# Side-chain swaps in a nanobody against a UPF0125 protein

The site on the UPF0125 protein KDG44_14005, from Pseudomonadota, poses a problem of mixed chemistry. An alanine-rich helix lies beside proline-rich loops, with charged residues scattered across both. A binder has to cover small nonpolar groups while accommodating charges that are costly to remove from water.

Target sequence: MRIQVELAWSPRAGEVQLLTLTLPQGATIADAIAKAVARGVWDSPPELAPAVWGRARDASHPLRDGDRLELLRPLAADPMEARRRRHRGARQAKK

Starting nanobody (VHH): QVQLVESGGGLVQAGGSLRLSCAASGFTSSIILGGWYRQAPGKEREFVAAIIMSGGTTYYADSVKGRFTISRDNAKNTVYLQMNSLKPEDTAVYYCAVAVNSSKRPYWASFYWGQGTQVTVSS

Co-folded model of the target and the binder:
């Protein structure tokens, strides 16, 4: 049994690349990182902030068939992530 | 602070075997995955093998499948690479790498690298 996960990653600021990963059922984000590394996505993996459908998840999070996984770079290298974090913080302040 | 210490490199004749070890210490968060990369002179660093520390799932570069075996010992926070049927083309500096959950930023994964150990395979 296998699942397919769409990986979005940034080789450089402002650029997004897509790759479909085939993983065994029960695979986690850690499995996707290892597969992406094996596929040559990075020569030296940067610090990563994984997200599934736009929500932050740690590497142990299980993946489902059809998931969209983002392996994005740290905030200093991604101005769009800084804007998303300000919006998220504003929403969390509502009660 | 995380420290990675590689050992087990050396000079070996073609067809021989070596076992590399990578002991990780100084971390405050769990290791997510361990791996080995290598870099020959004048070439880019290339992936060799990776292992998911919790479940033990392994991944290999095509060039080493069937000859190299990655394993881990979670009690010792150690990752191993058993290299059999070595070829002169395997000559390189081998680097251990681990991905660790960041202790400072929730959900982030950070990668740490060892200083490398030389493997030389003579014909």
């Amino acid at each position: 049994m296998r699942i397919q996960v769409e990986l979005a990653w940034s080789p450089r600021a402002g650029e997004v690349q897509l790759l479909t990963l085939t993983l065994p059922q029960g695979a986690t984000i850690a499995d996707a990182i290892a597969k992406a590394v094996a596929r040559g996505v990075w020569d030296s993996p940067p610090e990563l902030a994984p997200a599934v459908w736009g929500r932050a998840r740690d590497a142990s999070h299980p993946l489902r068939d059809g998931d969209r996984l983002e392996l994005l770079r740290p905030l200093a290298a991604d101005p769009m992530e800084a804007r998303r974090r300000r919006h998220r913080g504003a929403r969390q302040a509502k009660k | 602070q995380v420290q990675l210490v590689e050992s087990g490199g050396g000079l070996v004749q073609a067809g021989g075997s070596l076992r590399l070890s990578c002991a990780a210490s100084g971390f405050t968060s769990s290791i997510i995955l361990g791996g080995w990369y290598r870099q020959a002179p004048g070439k880019e660093r290339e992936f060799v093998a990776a292992i998911i520390m919790s479940g033990g799932t392994t991944y290999y570069a095509d060039s080493v499948k069937g000859r190299f075996t990655i394993s881990r010992d979670n009690a010792k926070n150690t990752v191993y690479l058993q290299m059999n049927s070595l070829k002169p083309e395997d000559t390189a500096v081998y680097y251990c790498a681990v991905a660790v959950n960041s202790s400072k930023r929730p959900y982030w994964a950070s990668f740490y690298w060892g200083q490398g150990t030389q493997v030389t395979v003579s014909s």

All structures and outcomes here come from computation, not from experiment. Residues are numbered sequentially along each chain, not by an antibody convention.

In the starting model, the binder's CDR1, CDR2 and framework residues Tyr37 and Phe47 meet the target helix from Ala30 to Ala38. CDR3 lies along the target loops at Pro45 to Ala49 and Ala56 to Asp58. Each candidate is made from the running best, initially the starting design, and compared with it.

## Ile52Arg

Ile52Arg is predicted to weaken binding. The binder's Ile52, in CDR2, rests against target Ala30 and Asp31. Arginine keeps both contacts and adds a salt bridge to Asp31, while binder Ile32 loses target Ala30. The new ion pair may not repay the cost of desolvating and ordering a long, charged side chain.

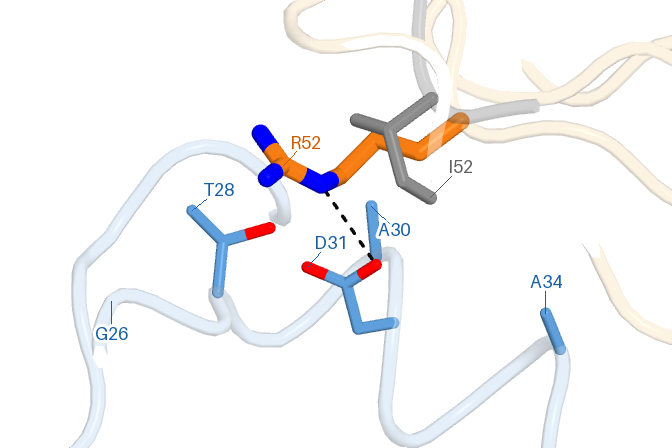
Ile52Arg near target Ala30, Asp31 and Ala34, with the old side chain in gray, the new one in orange and target residues in blue. Each close-up shows one of several predicted models, with close polar atoms joined by dashes; the discussion ignores those that don't recur across predictions.

## Ser110Thr/Phe111Leu

With Ser110Thr/Phe111Leu, predicted binding is much weaker. In CDR3 of the running best, Ser110 hydrogen-bonds to target Glu47 and Phe111 covers target Pro45 and Leu48. The candidate yields no reliable complex. Leucine may fill the nonpolar patch less well than a ring does, but the two swaps cannot be judged separately here.

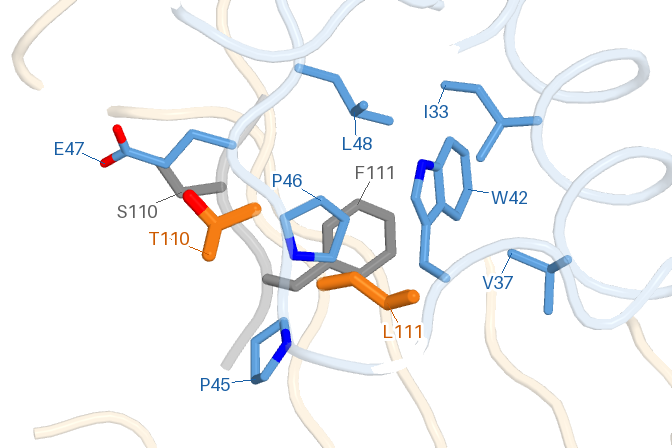
Ser110Thr/Phe111Leu beside target Pro45, Glu47 and Leu48.

## Trp108Gly

Trp108Gly leaves predicted binding about the same, and is not kept. The CDR3 tryptophan spans target Glu47, Leu48, Ala49, Arg73 and Pro74, whereas glycine only grazes Leu48 and Pro50. Meanwhile, the binder's framework Tyr37 gains a hydrogen bond to the backbone of target Val37, and an unfavorable approach between binder Glu44 and target Asp43 disappears. Either these shifts compensate, or the indole contributes less than its reach suggests.

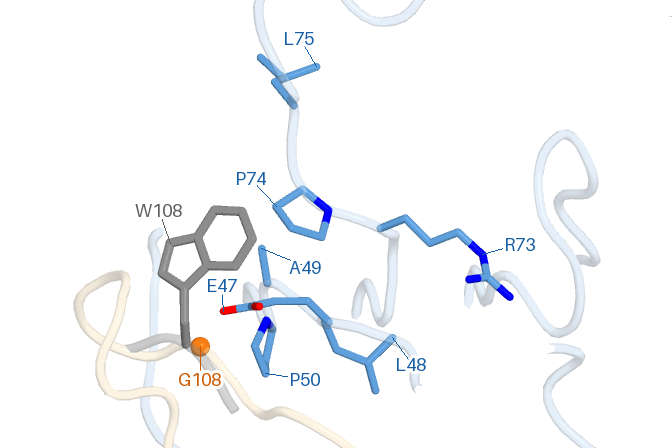
Trp108Gly near target Glu47, Leu48, Ala49, Arg73 and Pro74.

## Ala109Gly/Ser110Asp

The Ala109Gly/Ser110Asp candidate is far less likely to bind, by the model. The binder's Ala109 normally makes a backbone-to-backbone hydrogen bond with target Leu48, next to the bond from Ser110 to target Glu47. No dependable pose emerges after the swaps. Glycine could loosen this stretch of CDR3, and aspartate would set one carboxylate against another.

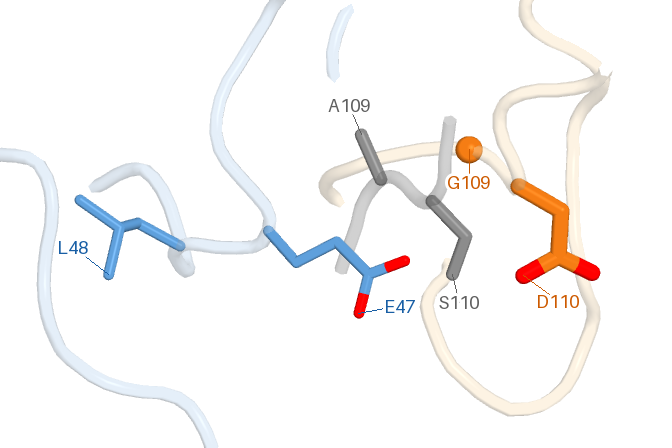
Ala109Gly/Ser110Asp alongside target Glu47 and Leu48.

## Ile52Glu/Tyr59Val

Ile52Glu/Tyr59Val is predicted to weaken binding sharply. Both original CDR2 residues meet the target helix, where Tyr59 hydrogen-bonds to Asp31 and lies over Ala34 and Lys35. The model cannot place the candidate with confidence. Repulsion between the new glutamate and target Asp31 is a plausible cause, as is the loss of the tyrosine ring.

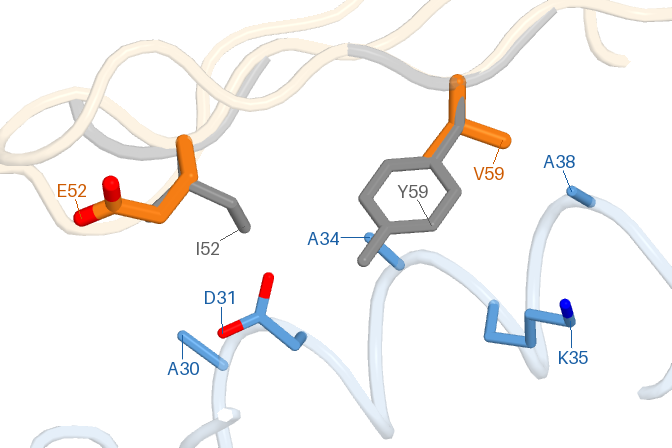
Ile52Glu/Tyr59Val overlaid on the earlier design's pose, with target Ala30, Asp31, Ala34 and Lys35.

## Arg105Trp

Predicted binding is weaker with Arg105Trp. The CDR3 arginine forms a salt bridge with target Glu47, while tryptophan finds no lasting partner. Binder Trp108 picks up contacts, but binder Ile32, Leu33 and Tyr107 each lose one. The result suggests that a positive charge is useful near this glutamate.

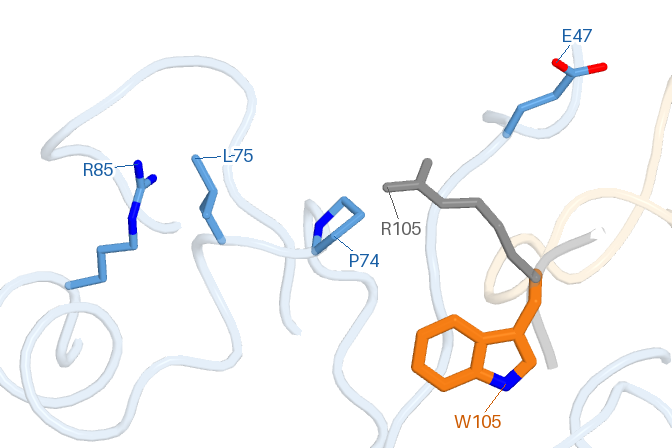
Arg105Trp with target Glu47, Pro74, Leu75 and Arg85.

## Tyr59Arg/Ser102Arg

Tyr59Arg/Ser102Arg makes the nanobody much less likely to bind, by the model, and its placement becomes uncertain. The swaps replace the CDR2 ring over target Ala34 and Lys35, along with a CDR3 serine that only brushes target Glu47. Although each arginine could in principle reach an acid, the one at position 59 would also lie near target Lys35. This is another large loss involving Tyr59, again with a second swap that may share the blame.

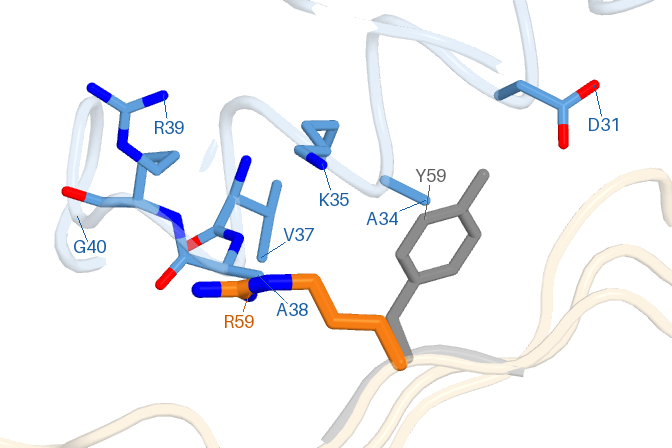
Tyr59Arg overlaid on the earlier design's pose, with target Asp31, Ala34, Lys35 and Ala38.

## Ser110Thr/Phe111Trp

Ser110Thr/Phe111Trp is predicted to weaken binding. Threonine makes only marginal contact with target Glu47, without the serine's hydrogen bond. Tryptophan retains target Pro45 but not Leu48, so both CDR3 positions engage the loop less fully than before.

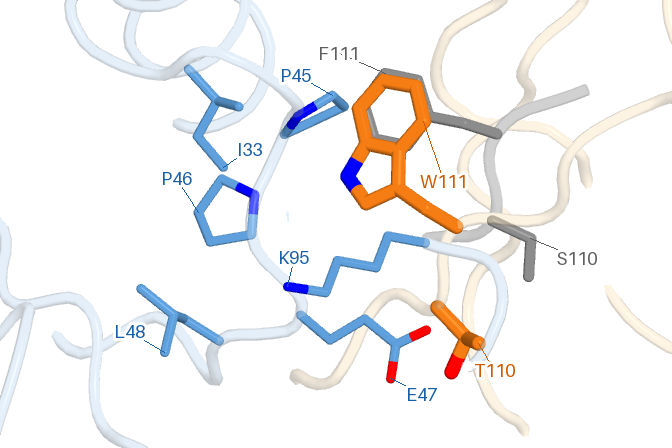
Ser110Thr/Phe111Trp near target Pro45, Pro46, Glu47 and Leu48.

## Phe111Trp

Phe111Trp alone is predicted to strengthen binding, and this candidate becomes the running best. Tryptophan keeps phenylalanine's contacts with target Pro45 and Leu48, extends to Val37 and hydrogen-bonds to the backbone of Pro46. An indole seems well suited to this junction of helix and loop, offering a broad nonpolar face and an NH donor. The previous candidate differs only by Thr110, which is therefore unfavorable in that setting.

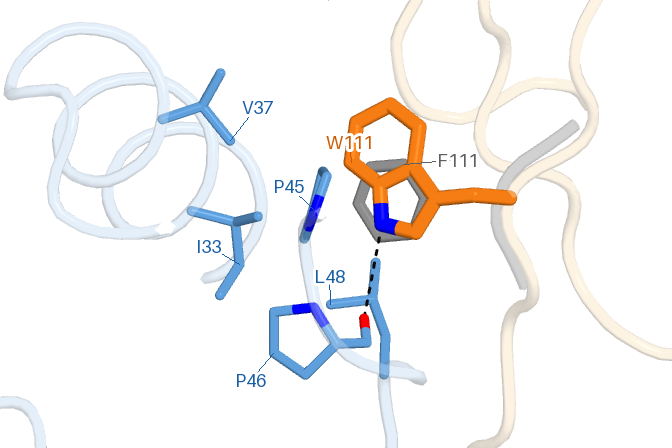
Phe111Trp among target Val37, Pro45, Pro46 and Leu48.

## Thr57Ile/Tyr107Val

Predicted binding is far weaker for Thr57Ile/Tyr107Val. In the running best, CDR2 Thr57 scarcely reaches target Asp31, and CDR3 Tyr107 lies against target Ala56, Arg57 and Asp58. The candidate has no trustworthy pose, so its contacts cannot show which swap is responsible. Both introduce branched nonpolar side chains near charged target residues, which may be a poor match.

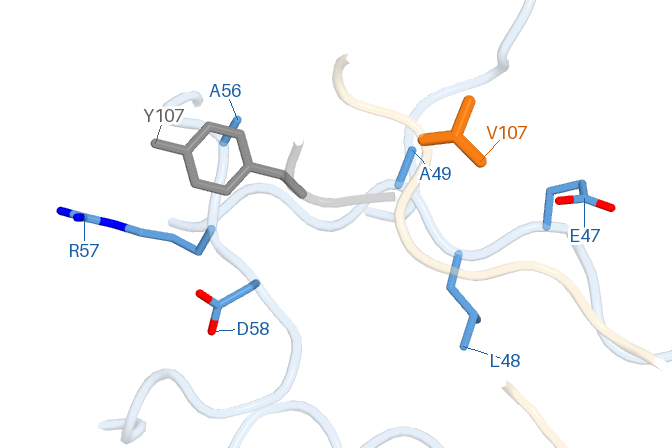
Tyr107Val overlaid on the earlier design's pose, with target Ala56, Arg57 and Asp58.

## Leu33Ile/Trp108Ile

The Leu33Ile/Trp108Ile candidate is more likely to bind, by the model, and both swaps are carried forward. In CDR1, the new isoleucine keeps leucine's contact with the target's own Ile33 and adds target Ala30. In CDR3, Ile108 still covers target Glu47, Ala49 and Pro74, though it lacks the hydrogen bond to Glu47 that Trp108 makes in the preceding design. Binder Arg105 regains its salt bridge to that glutamate. Compact aliphatic groups may fit these surfaces more closely, but neither swap is tested alone.

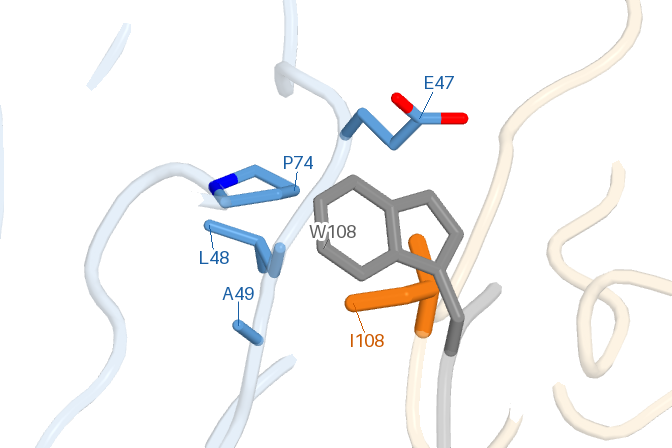
Trp108Ile next to target Glu47, Leu48, Ala49 and Pro74.

## Ala99Leu/Ala109Tyr

Ala99Leu/Ala109Tyr is predicted to strengthen binding and becomes the running best. In CDR3, Ala99 has no persistent contact, whereas leucine reaches target Ile33. Tyr109 preserves the backbone hydrogen bond to target Leu48, lays its ring against Pro50, Asp58 and Ala59, and hydrogen-bonds to the Ala59 backbone. Binder Ile32 gives up its contact with that alanine. Both larger side chains appear to fill space that the alanines leave open, and the credit belongs to the pair.

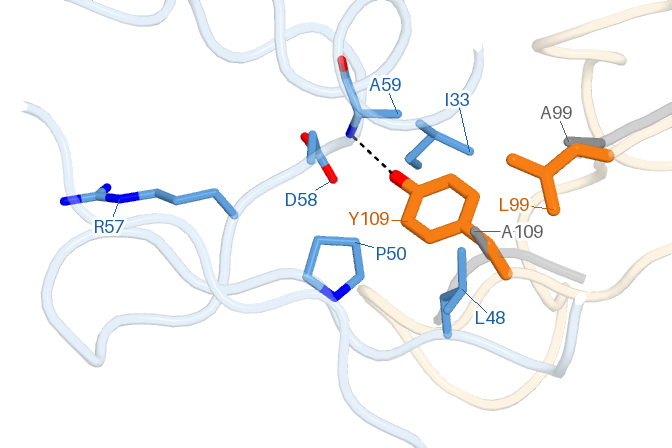
Ala99Leu/Ala109Tyr with target Ile33, Leu48, Pro50, Asp58 and Ala59.

## Ser110Thr

With Ser110Thr, predicted binding is essentially unchanged, and the running best keeps serine. Threonine now maintains the hydrogen bond to target Glu47, which it fails to do in the earlier Ser110Thr/Phe111Trp candidate. Its extra methyl group is apparently tolerated only in some surroundings, perhaps those that let the hydroxyl stay on the glutamate.

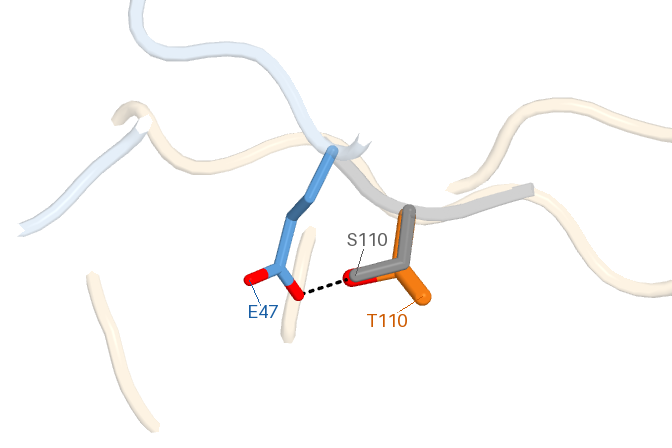
Ser110Thr beside target Glu47.

## Ile52Val

Ile52Val is predicted neither to strengthen nor to weaken binding appreciably, and is not adopted. Valine touches target Ala30 and Asp31 just as isoleucine does. The neighboring binder Tyr59 loses its hydrogen bond to Asp31 but gains contact with target Ala38. A smaller branched side chain seems sufficient at position 52, and the tyrosine's hydrogen bond appears replaceable.

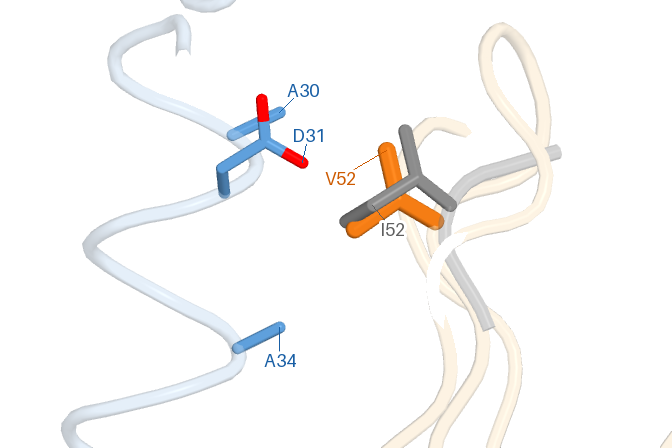
Ile52Val against target Ala30, Asp31 and Ala34.

## Ile52Ser/Tyr107Arg

Ile52Ser/Tyr107Arg is less likely to bind, by the model. Serine trades the packing on target Ala30 and Asp31 for a hydrogen bond to Asp31, and binder Tyr59 loses its own bond to that residue. Arg107 touches the same target residues as the tyrosine, Ala56 to Asp58, without forming a salt bridge, while binder Tyr109 loses Asp58. Reduced nonpolar cover on the helix would fit the other results at position 52, although the arginine may also contribute.

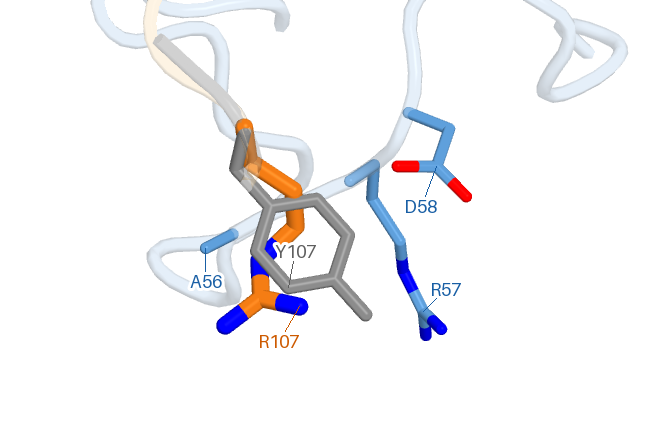
Tyr107Arg near target Ala56, Arg57 and Asp58.

## Asn101Pro/Tyr107Gly

Predicted binding stays about level with Asn101Pro/Tyr107Gly, so the running best stands. Neither asparagine nor proline at CDR3 position 101 holds a contact with the target. Gly107 gives up the tyrosine's packing on target Ala56 to Asp58 and only skims Leu48 to Pro50. The ring is thus dispensable in this candidate, which cautions against blaming its loss for the earlier setbacks at position 107.

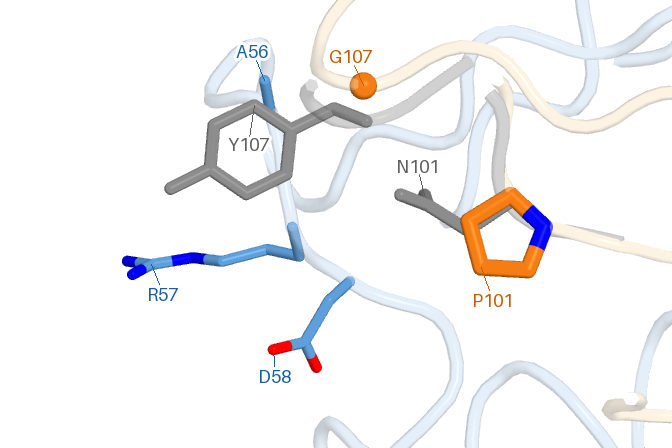
Asn101Pro/Tyr107Gly with target Ala56, Arg57 and Asp58.

## Ser30Gly/Ile52Val

Ser30Gly/Ile52Val is about as likely to bind as the running best, by the model, and is set aside. The binder's position 30, in CDR1, has no stable contact before or after. Val52 retains target Ala30 but not Asp31, and binder Tyr59 again exchanges its hydrogen bond for contact with target Ala38. The outcome matches that of Ile52Val alone.

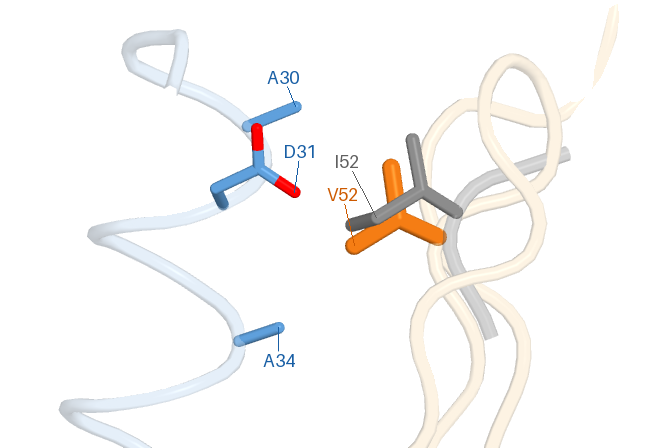
Ile52Val near target Ala30, Asp31 and Ala34.

## Ile52Val/Met53Trp

Ile52Val/Met53Trp makes little difference to predicted binding and is not carried forward. Val52 keeps target Ala30 and Asp31, and binder Tyr59 shifts as it does with the other valine candidates. Neither methionine nor tryptophan at CDR2 position 53 engages the target consistently, so the added bulk seems to go unused.

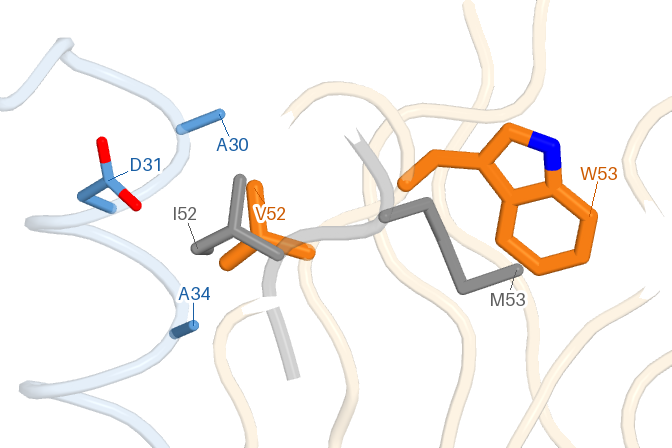
Ile52Val/Met53Trp by target Ala30, Asp31 and Ala34.

## The resulting design

The best design overall carries Leu33Ile/Ala99Leu/Trp108Ile/Ala109Tyr/Phe111Trp. Its predicted binding is much stronger than that of the starting nanobody, and its interface is modelled with confidence.

Final sequence: QVQLVESGGGLVQAGGSLRLSCAASGFTSSIIIGGWYRQAPGKEREFVAAIIMSGGTTYYADSVKGRFTISRDNAKNTVYLQMNSLKPEDTAVYYCAVLVNSSKRPYIYSWYWGQGTQVTVSS

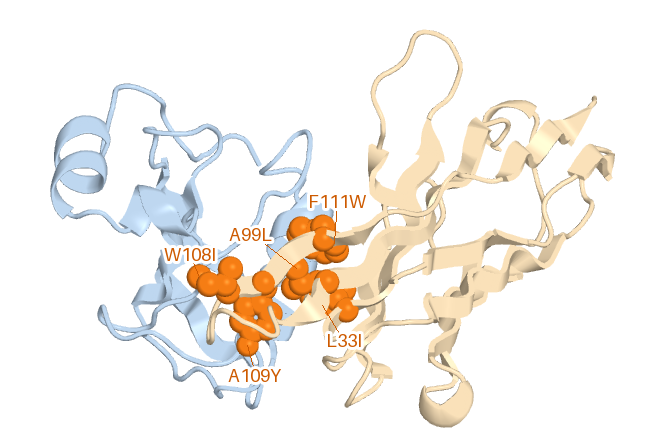
The whole final complex, with the target in pale blue, the binder in pale orange and the side chains that differ from the start as orange spheres.

## What this target wants from a binder

On the target helix, the predictions favor nonpolar cover. The binder's Ile33 and Leu99 meet target Ile33, its framework Phe47 covers target Val37 and Ala38, and isoleucine or valine at position 52 sits on target Ala30. Tyr59 is worth retaining over target Ala34 and Lys35, although its replacements are tested only in pairs.

On the target loops, the predictions favor CDR3 rings that both pack and hydrogen-bond to the backbone: Trp111 at Pro45 and Pro46, and Tyr109 at Pro50 and Ala59. Binder position 109 also pairs its backbone with target Leu48. Target Glu47 is well served by the charge of Arg105 and the small hydroxyl side chain of Ser110. Position 108 needs no large ring, and isoleucine fits there.

The predictions argue against charged or small polar residues at binder position 52, even when they bond to target Asp31, and against giving up Arg105 for tryptophan. An acid at position 110 is suspect on the evidence of one paired swap, and threonine there offers no gain. Changes at binder positions 30, 53 and 101, which stay off the target, bring no predicted benefit in the combinations tried.